# Binder substitutions against a MEDS domain-containing protein

The target is a MEDS domain-containing protein from Dehalococcoidia bacterium.

Target sequence: MVSAIRIQDRDLLSRLNSYLEGLDSYLREGIGWLIFNADRQRTARIVNFMVDILKGRQPPVGFTLMPWRDFAMNAYMLKIELAHQPRQAEGGDPKVAHEYRIATHVSLELYRQMVEQSLIIITGLVPHHPHEAVHLDEILDHRVQHRQATVIITPRMPDQLAADFEAIDPSKRLWQRIFSRLYETSLIAF

Starting binder: MDRRRLLRSALYDRGMILYDKYGLNDEEVFRIARRSRKRYTEKGFGDFDEELFDEVFEEVFDELR

Predicted structure:
């Protein structure tokens, strides 16, 4: 009984180890993962395993680890903070102008971490709002076209995740494109 | 908790309400959010002040809606 429960995790960890051993080749091709059926505890085990190996690599590999809720919020805020509106900066209080320069620098770094990083790990993906689908579609489009690897870990099974996206995307256009891209560029696990 | 992260969270939460409750489009939501961010930044330094932010956001919403 205990062995049966752990067999699924042993196979996944063995596959993750092989992926990480060949990481340079996978990153060159922009190959990541789509891992379904991962509750909070299983997600933590997967992330700890991957991050421990990534942090111990020589030479180091840059990666981003970001919970879905943070990813969704940051994607929205990039639209707010990186909009170029010179009128807002003109004639303003010097303290405000300084704060905007800092926020712009932070937002440019977030853009690099989410959109341009060679490897991102997004955990707990469950979409709740239509704009989350819009932002994921835009970022994933860029990442796939630039062969940047995306690892997605979700508590959902495929049909459940599809239902979540269909509920927030009435056209189904965004979900079909997102799923197609993930399936073309990801190793799949359950 | 980081003032900047709390401001971002508040702007996100209020933006989702504008979409859901008031049916605003992206241009309207972003305009309100950007003006609210600016005005709050002009009035508040230090730790994030949720009450001040809510007042600023309501002012801007009323002005720009």
């Amino acid at each position: 009984m205990v062995s049966a429960i752990r067999i699924q995790d042993r196979d996944l960890l063995s596959r993750l180890n092989s992926y990480l051993e060949g990481l340079d080749s996978y990153l060159r091709e922009g190959i990541g993962w789509l891992i379904f059926n991962a509750d909070r505890q299983r997600t933590a085990r997967i992330v700890n395993f991957m991050v421990d190996i990534l942090k111990g690599r020589q030479p180091p590999v840059g990666f981003t680890l970001m919970p879905w809720r943070d990813f969704a919020m940051n994607a929205y805020m990039l639209k707010i903070e990186l909009a170029h509106q010179p009128r807002q900066a003109e004639g303003g209080d010097p303290k405000v102008a300084h704060e905007y320069r800092i926020a712009t620098h932070v937002s440019l770094e977030l853009y690099r971490q989410m959109v341009e990083q060679s490897l991102i790990i997004i955990t707990g993906l469950v979409p709740h709002h239509p704009h989350e689908a819009v932002h994921l579609d835009e970022i994933l489009d860029h990442r796939v076209q630039h062969r940047q690897a995306t690892v997605i870990i979700t508590p959902r099974m495929p049909d459940q995740l599809a239902a979540d996206f269909e509920a927030i995307d009435p056209s189904k256009r965004l979900w079909q494109r997102i799923f197609s891209r993930l399936y073309e560029t990801s190793l799949i696990a359950f | 908790m980081d003032r900047r992260r709390l401001l971002r969270s508040a702007l996100y939460d209020r933006g989702m309400i504008l979409y859901d409750k008031y049916g605003l489009n992206d241009e309207e939501v972003f305009r309100i959010a950007r003006r609210s961010r600016k005005r709050y930044t002009e009035k508040g330094f230090g730790d994030f002040d949720e009450e001040l932010f809510d007042e600023v956001f309501e002012e801007v919403f009323d002005e720009l809606r």

The structures and the changes in binding described here are all computed predictions; none was measured.

## 1. Tyr12Phe + Glu42Trp

The starting design was the first best design so far. In its helix 1, Tyr12 packed against the target's Met73 and Tyr76 and hydrogen-bonded to Glu132. In helix 2, Glu42 lay against Val96. Predicted consequence of Tyr12Phe + Glu42Trp: weakened binding, by a plain margin, so the best design stayed as it was. Phe12 kept the packing and added Ala72, while Trp42 reached Asp93 as well as Val96. Phenylalanine has no hydroxyl, so the lost hydrogen bond to Glu132 may be part of the cost.

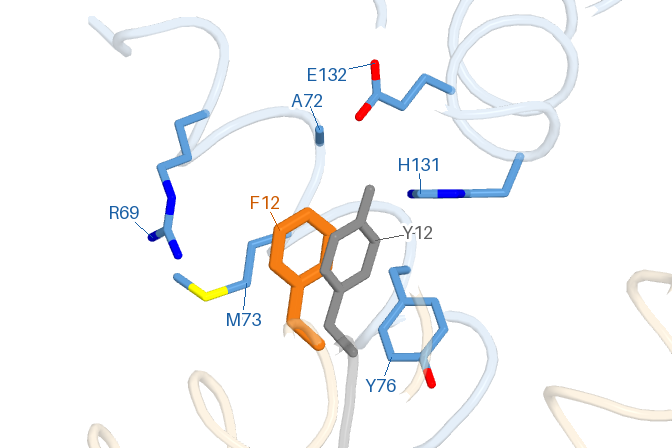
Close-up of Tyr12Phe, with the old side chain in gray, the new one in orange and the target's Arg69, Ala72, Met73, Tyr76, His131 and Glu132 in blue. Only one of the repeated predictions is pictured each time, with dashes for its possible hydrogen bonds; the text follows the consensus of the predictions, so the two can differ.

## 2. Arg8Ile + Lys38Leu

Arg8, in helix 1, packed on the target's Met77, formed a salt bridge with Glu81 and hydrogen-bonded to Ser107. Lys38, in helix 2, packed on Tyr100. The candidate carrying both substitutions was evaluated for its effect on binding, and the predicted call was strongly unfavorable; it was dropped. Ile8 touched only Met73 and Met77. Leu38 stayed on Tyr100 and gained a backbone hydrogen bond there. Isoleucine has no charge to offer Glu81, which probably hurt, though the pair was never separated.

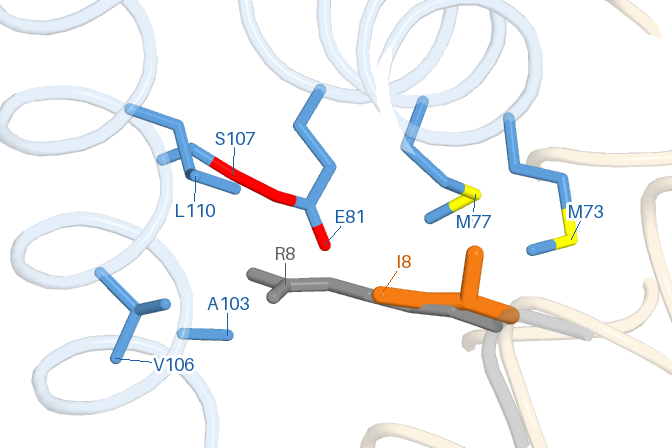
Close-up of Arg8Ile with the target's Met73, Met77, Glu81, Ala103, Val106, Ser107 and Leu110.

## 3. Arg5Gln + Arg8Phe

Arg5, in helix 1, had no lasting contact with the target; Arg8 still held Met77, Glu81 and Ser107. With Arg5Gln + Arg8Phe in place, the best design so far was predicted to remain the better binder, by a plain margin. Phe8 packed on Met77 and Glu81, and Gln5 again touched nothing steadily. The binder's Arg4 swung from Glu99 to Glu81 and Ser107, and Tyr12 lost its bond to Glu132. An aromatic ring cannot replace arginine's charge, a likely reason for the loss.

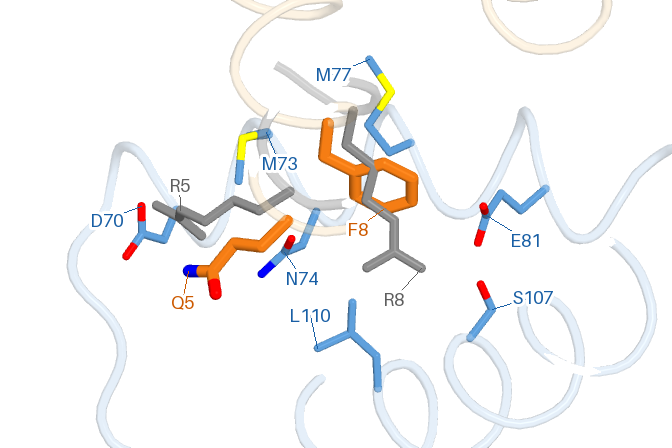
Close-up of Arg8Phe and Arg5Gln with the target's Asp70, Met73, Asn74, Met77, Glu81, Ser107 and Leu110.

## 4. Leu6Ala + Gly44Ala

Neither Leu6, in helix 1, nor Gly44, in the loop after helix 2, had a steady contact with the target. Predicted consequence of Leu6Ala + Gly44Ala: strengthened binding, by a plain margin, and both were carried forward. Ala6 still made no contact, but the backbone at Ala44 now hydrogen-bonded to Lys95, as did that of Thr41. Arg3 gained a salt bridge with Glu99. Alanine is less flexible than glycine, which may have steadied the loop, but the share owed to each substitution is unknown.

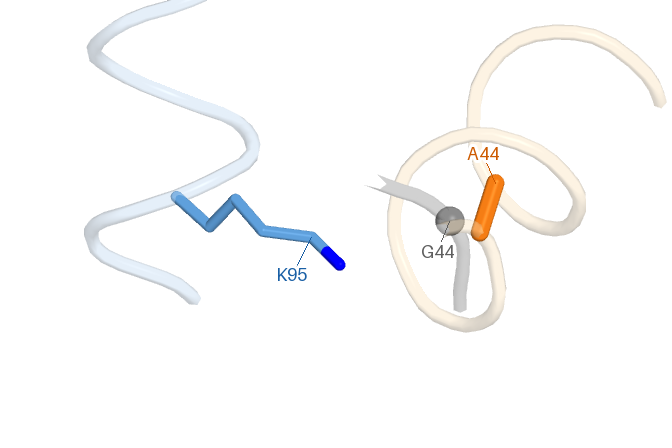
Close-up of Gly44Ala with the target's Lys95.

## 5. Arg5Ser + Tyr19Gln

In this new best design, Arg5 formed a salt bridge with the target's Asp70, and Tyr19, further along helix 1, packed on His131. Arg5Ser + Tyr19Gln was evaluated for its effect on binding, and the predicted call was strongly favorable; both substitutions were kept. Ser5 made no steady contact, and Gln19 only grazed Tyr76 and His131. Elsewhere, Tyr12 gained packing on Met77 and a hydrogen bond to His131. The contacts at the two changed positions became fewer, so they do not explain the large gain.

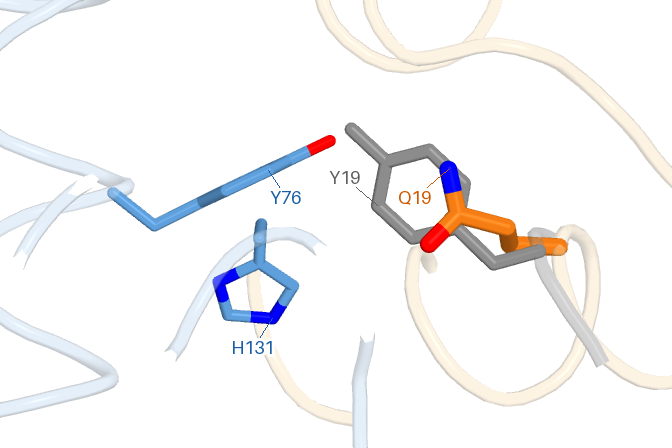
Close-up of Tyr19Gln, the old binder laid onto the new pose, with the target's Tyr76 and His131.

## 6. Glu42Gly + Ala44Asp

Glu42 packed on the target's Val96, and its backbone hydrogen-bonded to Lys95. Ala44 made its own backbone bond to Lys95. With Glu42Gly + Ala44Asp, the best design so far was predicted to stay ahead by a large margin. Gly42 kept only a faint touch on Val96, and Asp44 had no steady contact, despite the nearby lysine's opposite charge. Losing both backbone bonds to Lys95 probably mattered, though which substitution did more is unresolved.

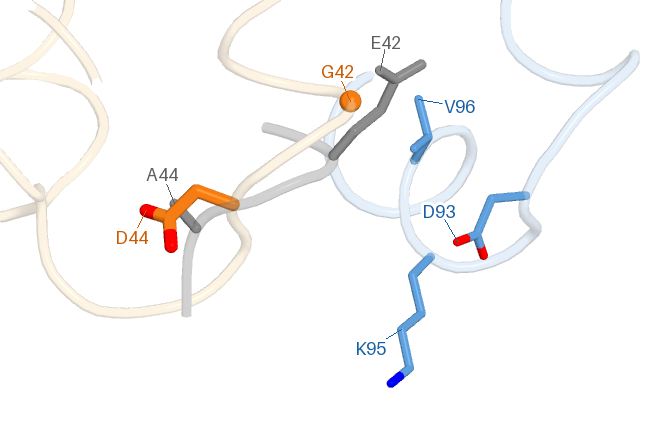
Close-up of Glu42Gly and Ala44Asp with the target's Asp93, Lys95 and Val96.

## 7. Arg4Gly + Phe30Thr

Arg4, in helix 1, formed a salt bridge with the target's Glu99 and packed on Ile102 and Ala103. Phe30, in helix 2, packed on Tyr76, Lys79 and Ile80. Predicted consequence of Arg4Gly + Phe30Thr: plainly weakened binding, so neither was kept. Gly4 lost all steady contact. Thr30 hydrogen-bonded to Tyr76 and still packed on Ile80. The likely cost is arginine's charge, phenylalanine's broad greasy surface, or both.

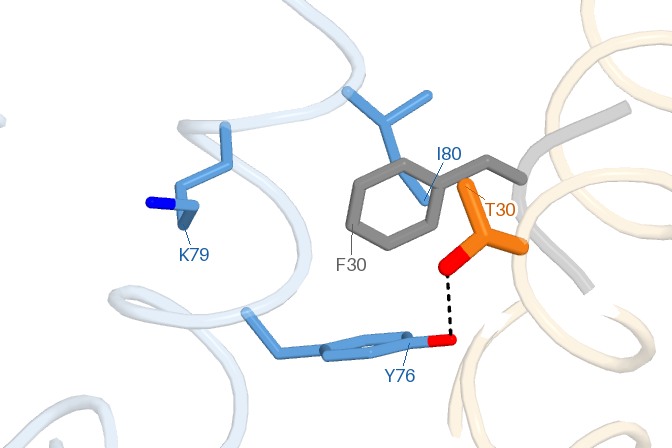
Close-up of Phe30Thr with the target's Tyr76, Lys79 and Ile80.

## 8. Met16Arg + Phe45Met

Met16, in helix 1, packed on the target's Tyr76, His129 and His131; Phe45, in the loop, packed on Lys95. Met16Arg + Phe45Met was evaluated for its effect on binding, and the predicted call was favorable, by a plain margin. Both went forward. Arg16 kept Tyr76 and His129, hydrogen-bonded to His131 and formed a salt bridge with Glu132. Met45 merely brushed Lys95. The new pairing of opposite charges at Glu132 is a plausible source of the gain, although Phe45Met was not tested apart from it.

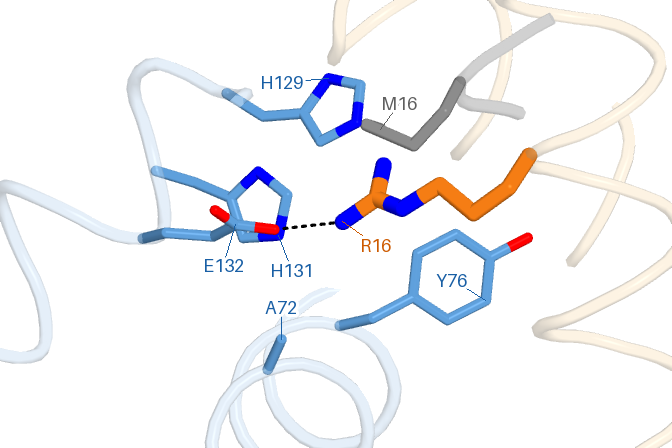
Close-up of Met16Arg with the target's Ala72, Tyr76, His129, His131 and Glu132.

## 9. Arg3Lys + Thr41Tyr

Arg3, near the start of helix 1, formed a salt bridge with the target's Glu99. Thr41, in helix 2, packed on Val96 and Glu99, with a backbone hydrogen bond to Lys95. With Arg3Lys + Thr41Tyr, the best design so far was predicted to remain plainly the better binder. Lys3 preserved the salt bridge. Tyr41 added packing on Tyr100 but lost the backbone bond, perhaps because its larger side chain shifted the helix end slightly.

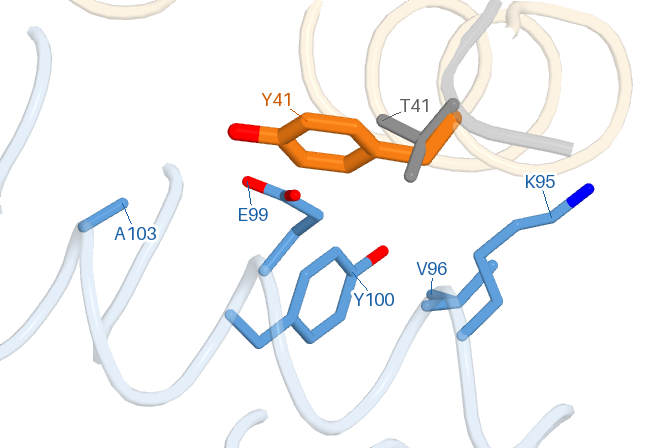
Close-up of Thr41Tyr with the target's Lys95, Val96, Glu99, Tyr100 and Ala103.

## 10. Arg4Met + Gln19Asn

Arg4 held the target's Glu99 by a salt bridge and packed on Ile102, while Gln19 packed on His129. Predicted consequence of Arg4Met + Gln19Asn: much weaker binding, and the best design was unchanged. Met4 packed on Ala103 and Val106, and Asn19 found no steady partner. Arg8 also traded its bonds to Asn74 and Ser107 for a salt bridge with Glu81. Methionine is uncharged and leaves Glu99 without that partner, a probable part of the loss.

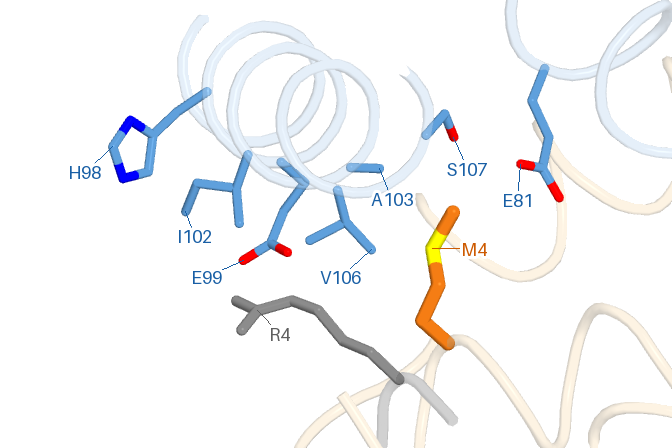
Close-up of Arg4Met with the target's Glu81, His98, Glu99, Ile102, Ala103, Val106 and Ser107.

## 11. Arg8Asn + Arg16Glu

Arg8 now packed on the target's Met73 and Met77 and hydrogen-bonded to Asn74 and Ser107. Arg16 held Tyr76, His129, His131 and Glu132. Arg8Asn + Arg16Glu was evaluated for its effect on binding, and the predicted call was strongly unfavorable; it was not adopted. The model could not place this candidate reliably, so no new contacts can be described. Glu16 would bring a negative charge towards Glu132, where repulsion is a reasonable suspicion.

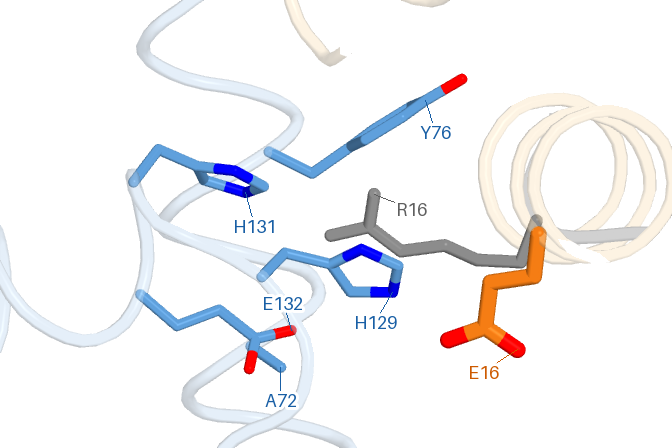
Close-up of Arg16Glu, the variant laid onto the earlier design's pose, with the target's Ala72, Tyr76, His129, His131 and Glu132.

## 12. Arg8Tyr + Arg16His

The same two arginines, with the same contacts, were replaced again. With Arg8Tyr + Arg16His, the best design so far was predicted to remain the better binder by a large margin. Tyr8 packed on Met77 and hydrogen-bonded to Glu81, but lost Met73, Asn74 and Ser107. His16 hydrogen-bonded to His129 and His131 without reaching Glu132. Histidine usually carries much less positive charge than arginine, which may help explain the lost salt bridge.

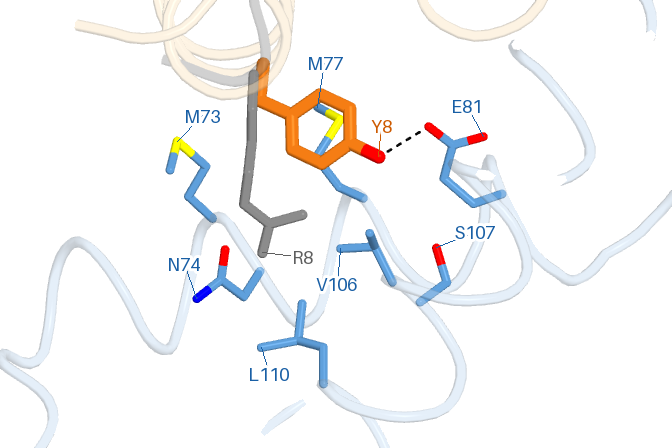
Close-up of Arg8Tyr with the target's Met73, Asn74, Met77, Glu81, Val106, Ser107 and Leu110.

## 13. Ser9Gly + Phe30Lys

Ser9, in helix 1, lightly touched the target's Arg69 and Met73. Phe30 packed on Tyr76, Lys79 and His131. Predicted consequence of Ser9Gly + Phe30Lys: plainly weakened binding, so the best design stood. Gly9 kept a slight touch on Met73, and Lys30 packed on Tyr76 and Ile80. Lysine lacks phenylalanine's aromatic surface and adds a positive charge near Lys79, a likely handicap, though Ser9Gly may have contributed.

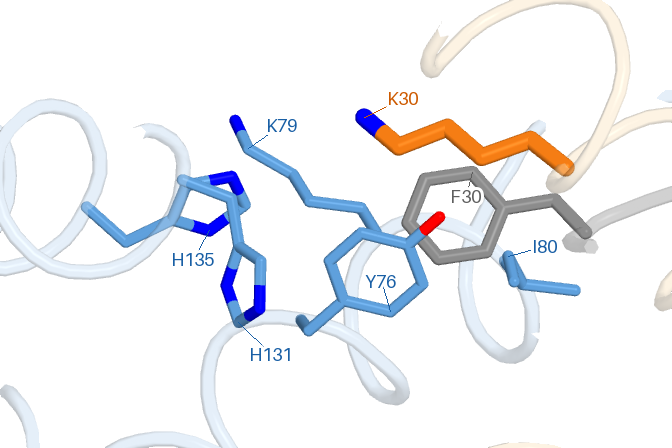
Close-up of Phe30Lys with the target's Tyr76, Lys79, Ile80, His131 and His135.

## 14. Arg34Lys + Arg37Met

In helix 2, the side chain of Arg34 hydrogen-bonded to the backbone of the target's Lys79 and packed on Ile80 and Ala83. Arg37 packed on Tyr100. Arg34Lys + Arg37Met was evaluated for its effect on binding, and the predicted call was strongly unfavorable; it was set aside. The binder settled in a different pose, with Lys34 free of steady contacts and Met37 on Met77. Because the whole arrangement moved, the loss cannot be pinned to either side chain.

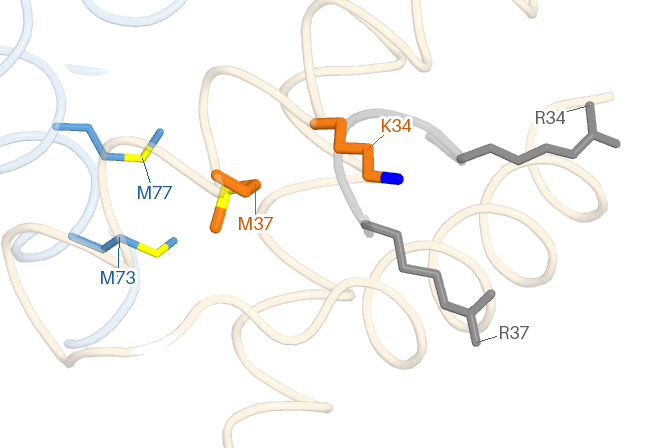
Close-up of Arg37Met and Arg34Lys, the old binder laid onto the new pose, with the target's Met73 and Met77.

## 15. Gly15Arg + Thr41Asp

Gly15, in helix 1, just touched the target's Tyr76. Thr41 packed on Val96 and Glu99 and kept its backbone bond to Lys95. With Gly15Arg + Thr41Asp, the best design so far was predicted to stay far ahead. The model reached no dependable arrangement, leaving no new contacts to interpret. Asp41 would put a negative charge beside Glu99, which could repel it; a bulky Arg15 may also have been at fault.

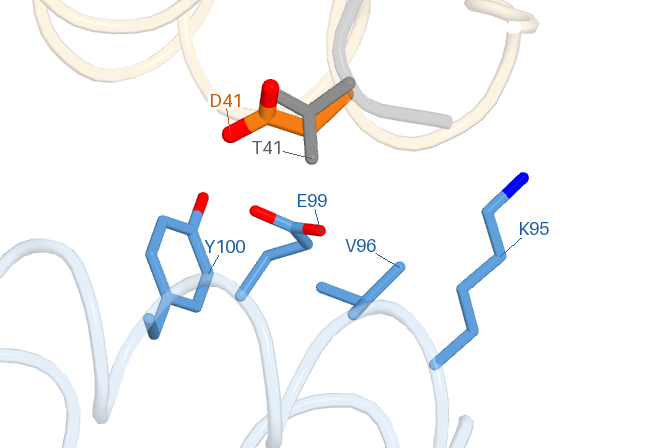
Close-up of Thr41Asp with the target's Lys95, Val96, Glu99 and Tyr100.

## 16. Gln19His + Lys43Tyr

Gln19 packed on the target's His129, and Lys43, at the end of helix 2, lightly touched Lys95. Predicted consequence of Gln19His + Lys43Tyr: much weaker binding, and neither was retained. His19 moved to Tyr76, and Tyr43 had no steady contact. Arg8 lost its bond to Ser107 but gained a salt bridge with Glu81. These modest exchanges do not account for so large a drop.

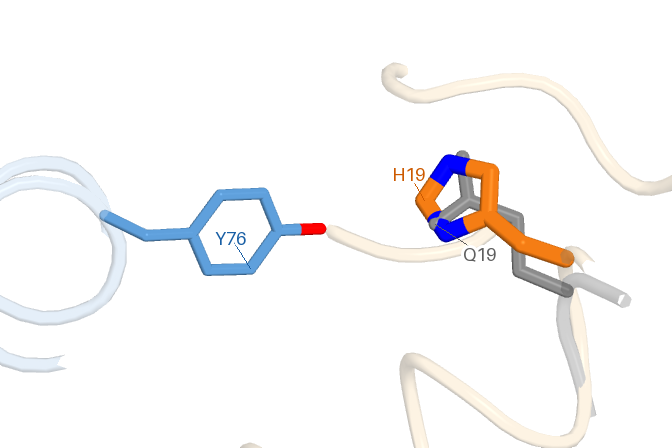
Close-up of Gln19His, the old binder laid onto the new pose, with the target's Tyr76.

## The final design

The overall best was the design reached with Met16Arg + Phe45Met. It carried Arg5Ser, Leu6Ala, Met16Arg, Tyr19Gln, Gly44Ala and Phe45Met, and was predicted to bind far better than the start.

Final binder: MDRRSALRSALYDRGRILQDKYGLNDEEVFRIARRSRKRYTEKAMGDFDEELFDEVFEEVFDELR

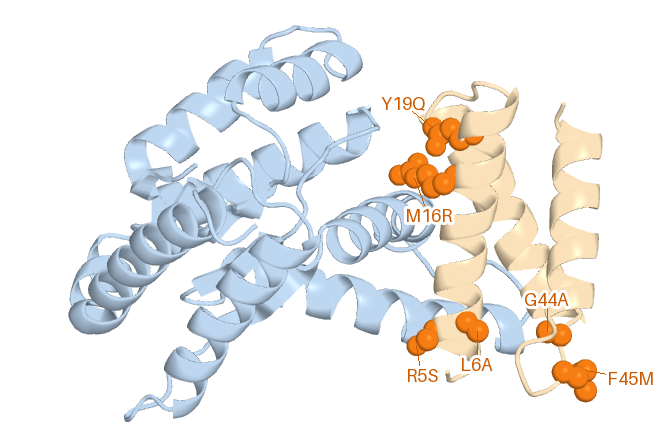
The whole final complex, with the target in pale blue, the binder in pale orange and the side chains that differ from the start as orange spheres.

## What this target wants from a binder

The predictions favor a helix 1 rich in well-placed arginines. Arg3 and Arg4 face the target's Glu99, Arg8 sits among Met73, Met77, Asn74 and Ser107, and Arg16 reaches His131 and Glu132. Every replacement tried at 4, 8 and, once arginine was there, 16 scored worse, though always alongside another substitution. Tyr12 appears best left as tyrosine, able to pack and hydrogen-bond. At 19, glutamine was part of a large gain, while asparagine and histidine were each part of a large loss.

In helix 2, position 30 favors a broad aromatic side chain against Tyr76; threonine and lysine both came with losses. Arg34 and Arg37 are best kept together, since changing both shifted the pose. Near Lys95, a small Thr41 and Ala44 accompany useful backbone hydrogen bonds, and Glu42 fared better than tryptophan or glycine.

What to avoid, on these predictions, is uncharged side chains in place of the key arginines, and acids at 16, 41 or 44. Because substitutions came in pairs, these remain leanings rather than isolated effects.